# Redesigning a nanobody against LAMTOR4

The target is late endosomal/lysosomal adaptor and MAPK and MTOR activator 4 (LAMTOR4), from Rhabditomorpha.

Target sequence: MAVDTTFAFLSKIPDQCGYLVISDGAIVKSDGELSNREATMAIVEKILSNTNSGALPSSKFYQITVSYTDHFYTIIESGRYTFVVKRKLHA

Starting nanobody, numbered sequentially along the chain: QVQLQESGGGLVQAGGSLRLSCAASGSISSLNVMGWYRQAPGKLRELVAAILSDGALVYADSVKGRFTISRDNAKNTVYLQMNSLKAEDTAVYYCNAQRFSRYGDASYWGQGTQVTVSS

Backbone model:
């Protein structure tokens, strides 16, 4: 019961079509178009490896947008978790 | 081996604009990511913006809408256009380039350029 409430916000993100939850370099939850997408995790790690985001207090987060023509990713670092959310663009 | 040279930093009033440049030279043909990080005294280094070899544009939420990253492939130069500057944008800005290969990853850094935003 309590485990899934920690990540419940992911299902409420507009136009969300997949996500990863990463902790300690491993996918701990995934869904949709990003189910078990280790390649995406590797790219995210490389982009973030040059930050000290792992030293952030648990009350703070860091958000990045990665934009493509017809979709984008929202990447959120908060505490020990990294969230990668794929979102569709409509237009 | 890759050398990165930043330019364009300086002192600017809040609300103003600056354009940073990062020229890459050396073994640049396989770089996957080029971009900008910043670090203020006593603070963690954070990503500002990056451009991936597949054309994806990356922005930290704190600068999205105000900063624009772009690339001139003929000059092997990446630009950061910084508009609507705020005091909290004051930092040393570092250019970074990364290569991912089966022989290991490589990361390259410029020397940094100071951006100071006065109120």
């Amino acid at each position: 019961m309590a485990v899934d409430t920690t990540f419940a916000f992911l299902s409420k993100i507009p136009d969300q079509c997949g996500y990863l939850v990463i902790s300690d370099g491993a996918i701990v939850k995934s869904d949709g178009e990003l189910s078990n997408r280790e390649a995406t995790m590797a790219i995210v790690e490389k982009i973030l490896s040059n930050t000290n985001s792992g030293a952030l207090p648990s009350s703070k987060f860091y958000q990045i947008t990665v934009s493509y023509t017809d979709h984008f990713y929202t990447i959120i670092e908060s505490g020990r978790y990294t969230f990668v959310v794929k979102r569709k663009l409509h237009a | 081996q890759v050398q990165l040279q930043e330019s364009g930093g300086g002192l600017v009033q809040a609300g103003g604009s600056l354009r940073l440049s990062c020229a890459a030279s050396g073994s640049i043909s396989s770089l996957n990511v080029m971009g900008w990080y910043r670090q203020a005294p006593g603070k963690l280094r954070e990503l500002v913006a990056a451009i991936l070899s597949d054309g994806a544009l990356v922005y930290a939420d704190s600068v999205k809408g105000r900063f624009t990253i772009s690339r001139d492939n003929a000059k092997n130069t990446v630009y950061l256009q910084m508009n609507s500057l705020k005091a909290e944008d004051t930092a040393v800005y570092y250019c970074n380039a990364q290569r991912f290969s089966r022989y290991g990853d490589a990361s390259y850094w410029g020397q940094g350029t100071q951006v100071t935003v006065s109120s």

All structures and binding outcomes here are computer predictions, not measurements.

## L57M and F100L

Predicted binding drops after L57M and F100L. In the parent, the best design so far, Leu57 in CDR2 makes a backbone-to-backbone hydrogen bond with the target's Ser67, while Phe100 in CDR3 rests against the target's Lys46. The candidate has no reliably modelled position on the target, and neither replacement can be singled out as the cause.

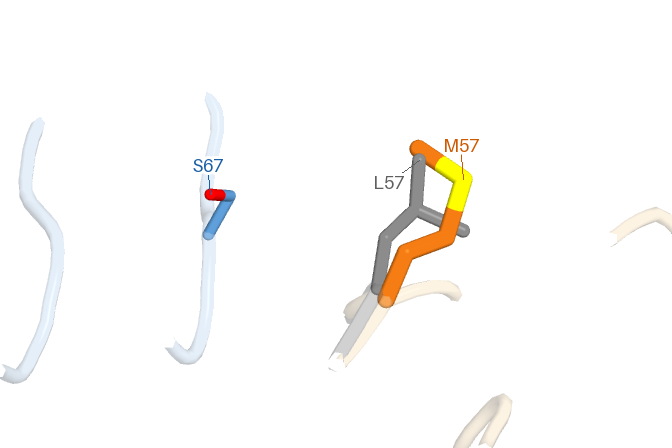
L57M near Ser67, with the old side chain in gray, the new one in orange and the target in blue. Only one of the repeated predictions is pictured each time, with dashes for its possible hydrogen bonds; the text goes by what most predictions agree on, which may be fewer bonds.

## D54Y

The D54Y candidate is predicted to perform worse than the parent. Asp54 in CDR2 hydrogen-bonds to the target's Tyr68 and lies against it. With tyrosine there, the binding arrangement becomes uncertain. Perhaps the bulky ring cannot fit where a short carboxylate meets its partner.

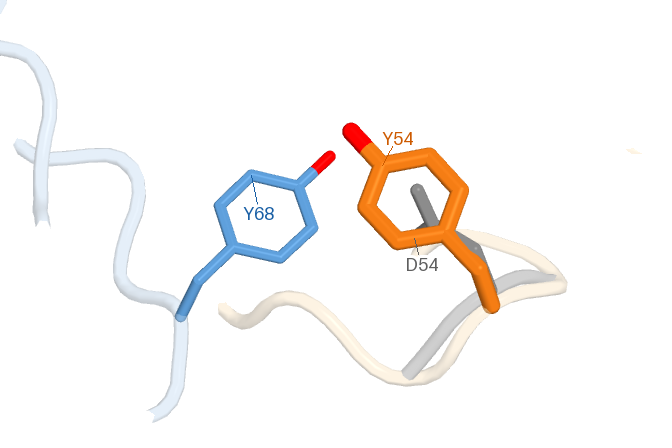
D54Y near the target's Tyr68, with the candidate overlaid on the parent's pose.

## S107N

The modelled interaction benefits from S107N. Ser107 in CDR3 only grazes the target's Asn50, whereas Asn107 hydrogen-bonds to it. An amide reaches farther than serine's hydroxyl and can both donate and accept hydrogen bonds, which likely suits this polar loop residue. The candidate becomes the parent.

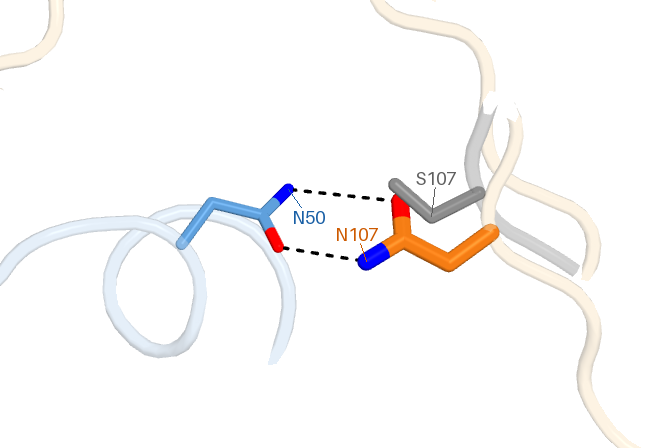
S107N beside the target's Asn50.

## L57H

Given L57H, the candidate is expected to roughly equal the parent. His57 keeps the hydrogen bond to the target's Ser67. That bond uses only main-chain atoms, so it can survive a change of side chain. With nothing gained, Leu57 stays.

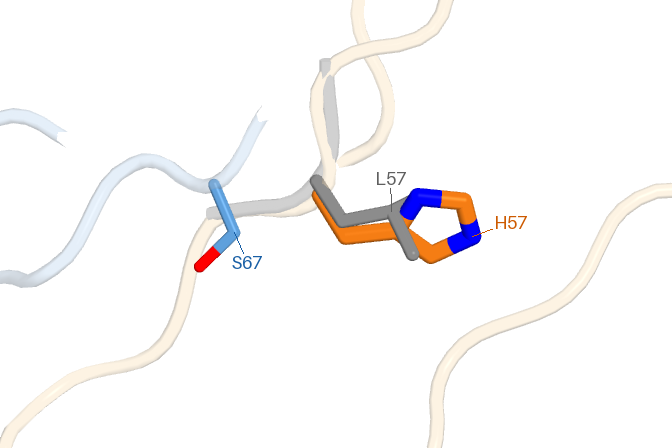
L57H beside the target's Ser67.

## L57P and N96S

I read the prediction for L57P with N96S as a large loss for binding. The parent's Leu57 pairs with the target's Ser67 backbone, and Asn96 in CDR3 hydrogen-bonds to the target's Asn50. The candidate finds no convincing placement. Proline lacks a backbone NH and fits poorly in paired strands, making it a plausible culprit, though this candidate cannot separate the replacements.

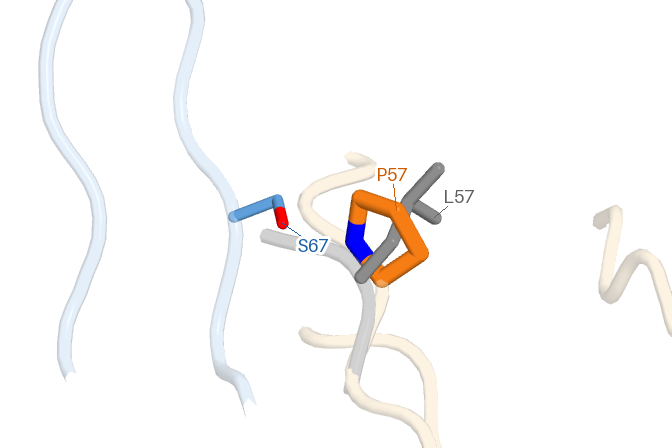
L57P near the target's Ser67, with the candidate overlaid on the parent's pose.

## L57S and F100L

Computed binding is reduced after L57S and F100L. Ser57 retains the backbone bond to the target's Ser67, and Leu100 touches the target's Ile43 as well as Lys46. However, the binder's Gln98 loses its hydrogen bond to the Lys46 backbone. Both candidates containing F100L have fallen behind, but each also changes position 57, so the cause remains open.

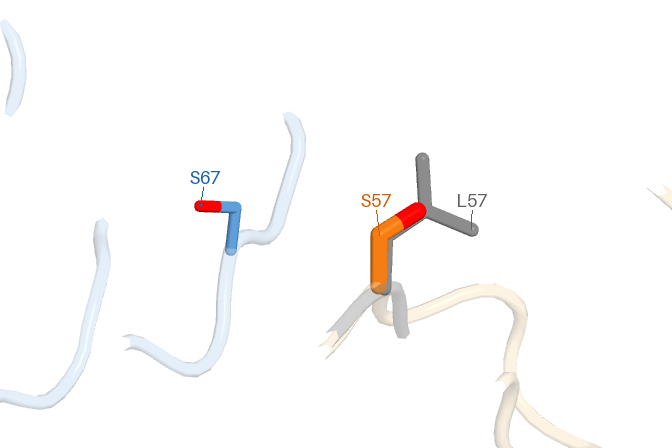
L57S beside the target's Ser67.

## F100R

The F100R candidate performs on par with the parent in the prediction. Phe100 lies against the target's Lys46, while Arg100 only brushes the target's Ala42 and Ile43. The binder also loses the hydrogen bonds from Asn96 to Asn50 and from Gln98 to the Lys46 backbone. The contacts don't explain why this costs so little. Phe100 stays.

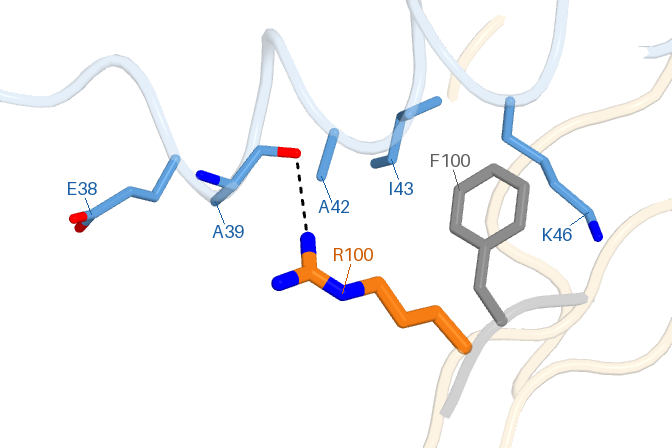
F100R with the target's Glu38, Ala39, Ala42, Ile43 and Lys46.

## Y59N and N107L

The predicted interaction is essentially unaffected by Y59N and N107L. In CDR2, Asn59 keeps tyrosine's backbone pairing with the target's Thr65. Leu107 has no polar side-chain group and gives up the hydrogen bond to the target's Asn50, and the bonds from the binder's Asn96 and Gln98 disappear too. One replacement may offset the other, but the contacts show no compensation. Neither is kept.

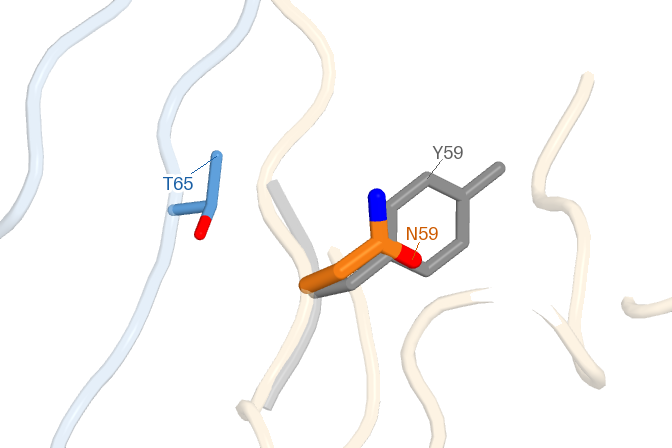
Y59N beside the target's Thr65.

## L52F

With L52F, the candidate is expected to fall far short of the parent. Leu52 in CDR2 sits in light contact with the target's Ile43, Ile47 and Tyr68. A larger hydrophobic group might seem a good match, yet the candidate has no dependable modelled placement. The space may be too tight for a rigid ring.

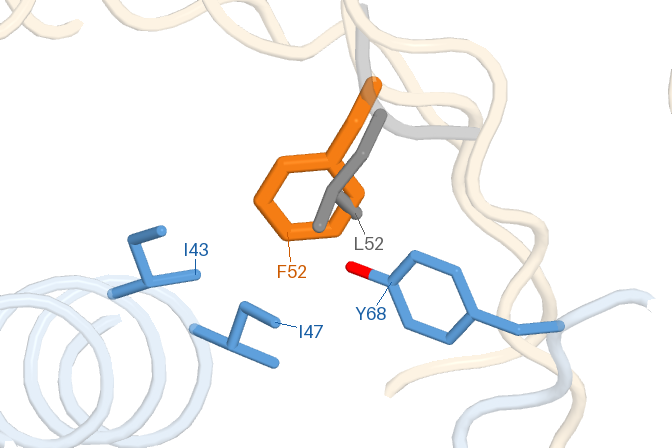
L52F among the target's Ile43, Ile47 and Tyr68.

## A56G

As I see the prediction, A56G is a gain for binding. Ala56 in CDR2 presses against the target's Tyr68, whereas Gly56 only skims the target's Val66, Ser67 and Tyr68. Extra contact therefore doesn't explain the gain. Glycine allows backbone angles that alanine disfavors, which may ease the turn leading into the paired strand. A56G joins S107N in the parent.

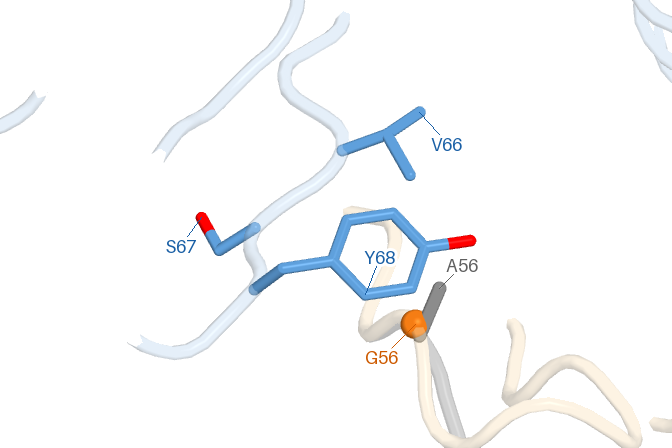
A56G near the target's Val66, Ser67 and Tyr68.

## L57Q

Predicted binding weakens after L57Q. Gln57 preserves the backbone bond to the target's Ser67, and the binder's Val33 even gains packing against the target's Ile47. These contacts don't account for the decline, and Leu57 is retained.

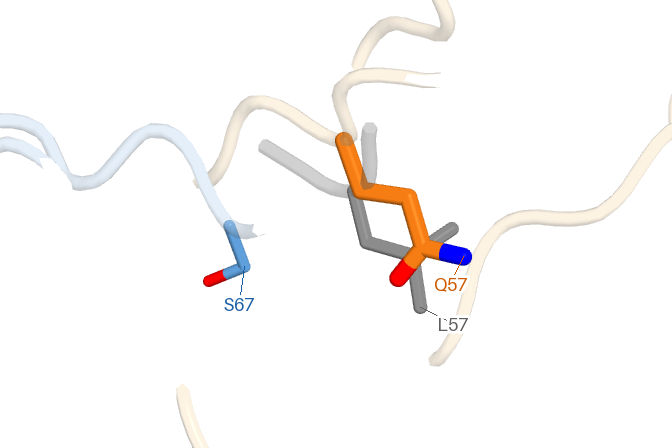
L57Q beside the target's Ser67.

## V33I

The V33I candidate is predicted to outperform the parent. Val33 in CDR1 just reaches the target's Ile47, while Ile33 lightly touches both Lys46 and Ile47 on that helix. Isoleucine keeps valine's branching and adds a carbon, probably extending its reach over this hydrophobic patch. The replacement is carried forward.

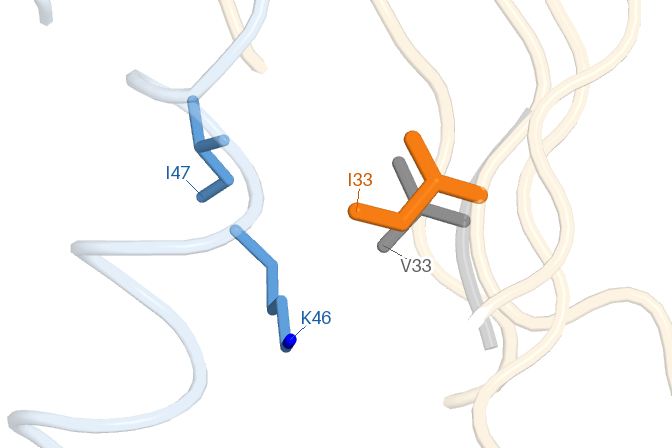
V33I beside the target's Lys46 and Ile47.

## M34V and Y59R

The computed interaction improves with M34V and Y59R. Neither methionine nor valine at CDR1 position 34 makes lasting contact with the target. Arg59 maintains the backbone bond to the target's Thr65, while the binder's Lys64 stops packing against that residue. The contacts offer no clear reason for the gain, and neither replacement can take the credit alone. Both enter the parent.

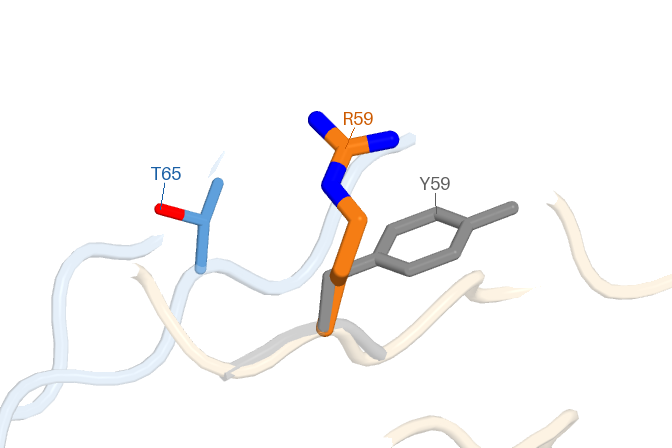
Y59R beside the target's Thr65.

## I33P

Given I33P, the candidate is expected to bind less well than the parent. In the current parent, Ile33 sits firmly against the target's Lys46 and Ile47. Pro33 loses steady contact altogether, probably because its side chain curls back onto its own backbone. A hydrogen bond gained between the binder's Tyr37 and the target's Asn50 apparently cannot compensate.

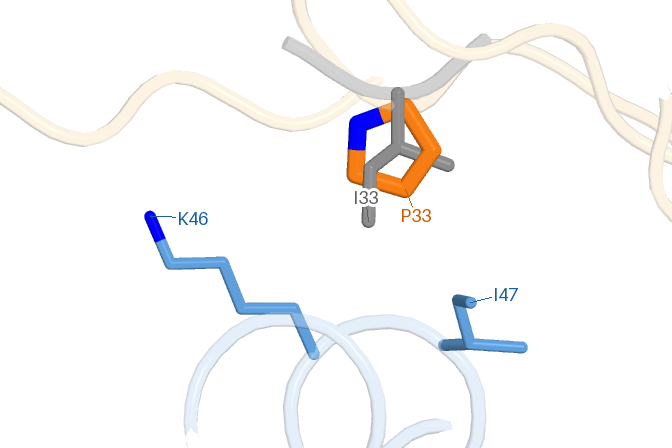
I33P near the target's Lys46 and Ile47.

## V58Y

I take V58Y to be a predicted loss for binding. Val58 in CDR2 nestles against the target's Ile47 and Val66. Tyr58 meets the target's Thr51 and Ile64 instead, and the nanobody shifts. Some new contacts form, but the binder's Tyr37 loses its bond to the Ile47 backbone and its packing on Asn50, while the binder's Leu47 leaves Ile64. The ring seems too large for valine's slot.

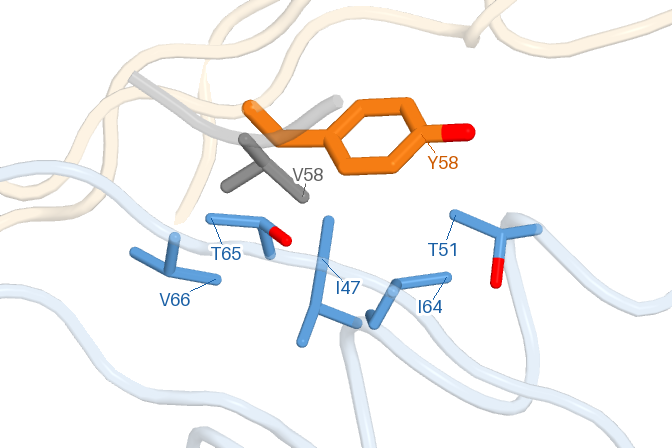
V58Y with the target's Ile47, Thr51, Ile64, Thr65 and Val66.

## L57F

Modelled binding falls sharply after L57F. Phe57 keeps the backbone bond and adds packing against the target's Ser67, and the binder's Tyr37 gains a hydrogen bond to Asn50. Meanwhile, the binder's Ile33, Leu47 and Leu52 lose their packing on the target's Lys46, Ile64 and Ile47, respectively. Accommodating this ring may loosen the wider interface, although the smaller, polar ring of histidine was tolerated on an earlier parent.

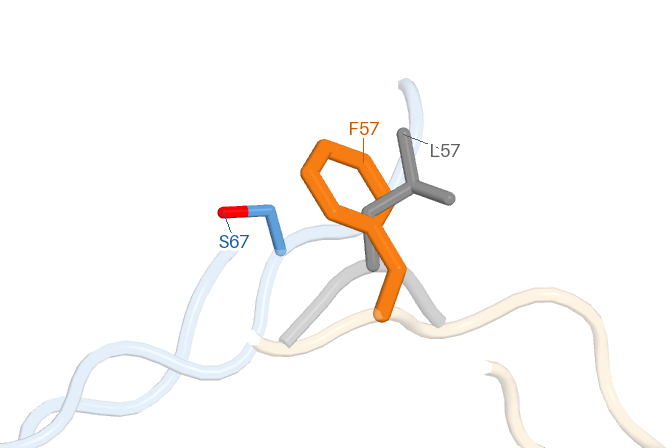
L57F beside the target's Ser67.

## I33L and L52G

The candidate with I33L and L52G is predicted to perform far worse than the parent. Leu33 still covers the target's Ile47 but no longer packs against Lys46. Leu52 also rests on Ile47 in this parent, and glycine removes that contact, although the binder's Tyr37 gains a bond to Asn50. Thinner coverage of the target's helix is a likely cause, with each replacement's share unknown.

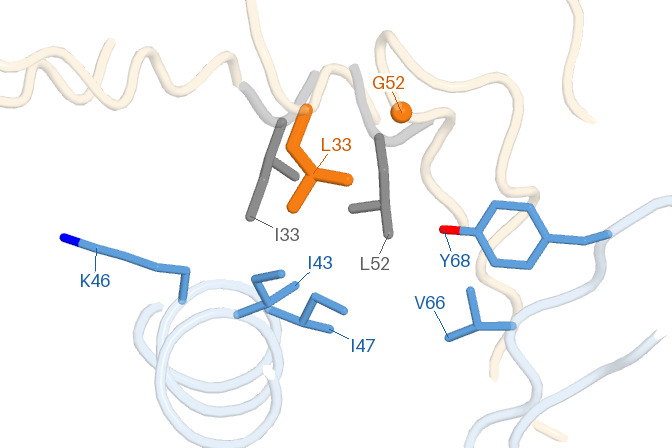
I33L and L52G with the target's Ile43, Lys46, Ile47, Val66 and Tyr68.

## N96S

The predicted interaction is about the same with N96S. Ser96 hydrogen-bonds to the target's Asn50 just as Asn96 does, so a hydroxyl seems able to stand in for the amide. This also points toward proline as the problem in the L57P and N96S pair, though the parent differed then. Asn96 stays.

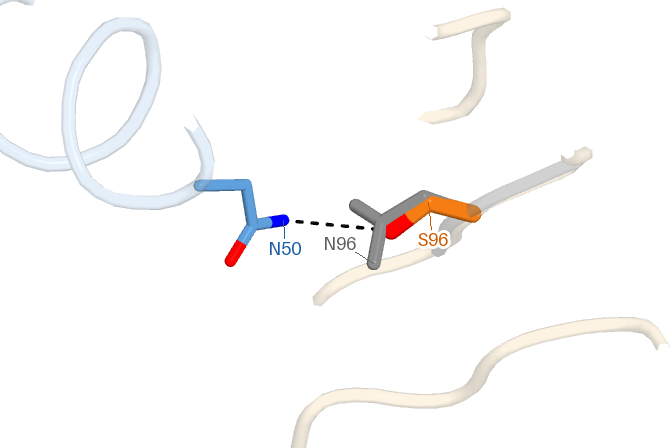
N96S beside the target's Asn50.

## What the target wants from a binder

The best design carries V33I, M34V, A56G, Y59R and S107N. It is predicted to bind far better than the starting nanobody, with a confidently modelled interface.

Final sequence: QVQLQESGGGLVQAGGSLRLSCAASGSISSLNIVGWYRQAPGKLRELVAAILSDGGLVRADSVKGRFTISRDNAKNTVYLQMNSLKAEDTAVYYCNAQRFSRYGDANYWGQGTQVTVSS

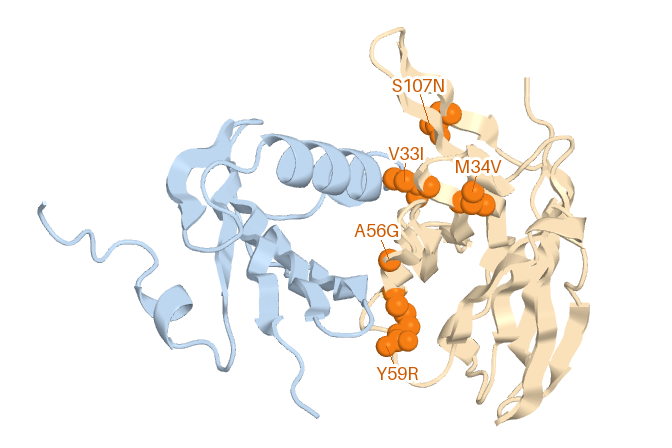
The final complex, with the target in pale blue, the binder in pale orange and the side chains that differ from the start as orange spheres.

The predictions favor a binder that pairs with the target's strand. The binder's Leu57, Arg59 and Asp61 make backbone bonds with the target's Ser67, Thr65 and Gln63, and its Leu47 bonds to Tyr62. Side chains still matter here: at binder position 57, leucine or histidine fares better than glutamine or phenylalanine, and proline is suspect. Nearby, the predictions favor a flexible Gly56 and a short, polar Asp54 facing the target's Tyr68.

Around the target's Ile47, they favor the branched aliphatic side chains of the binder's Ile33, Leu52 and Val58. Aromatic rings at binder positions 52, 54 and 58 all lower predicted binding, as does proline at 33.

The target's Asn50 is met by polar partners: Asn107, asparagine or serine at 96, and the framework's Arg45, with Tyr37 and Trp109 packed alongside. The target's Lys46 gets a salt bridge from Asp105, a bond to its backbone from Gln98 and packing from Phe100, though arginine is tolerated at 100. Overall, the predictions favor modest changes in reach and flexibility that preserve this fit, and disfavor added bulk that disturbs it.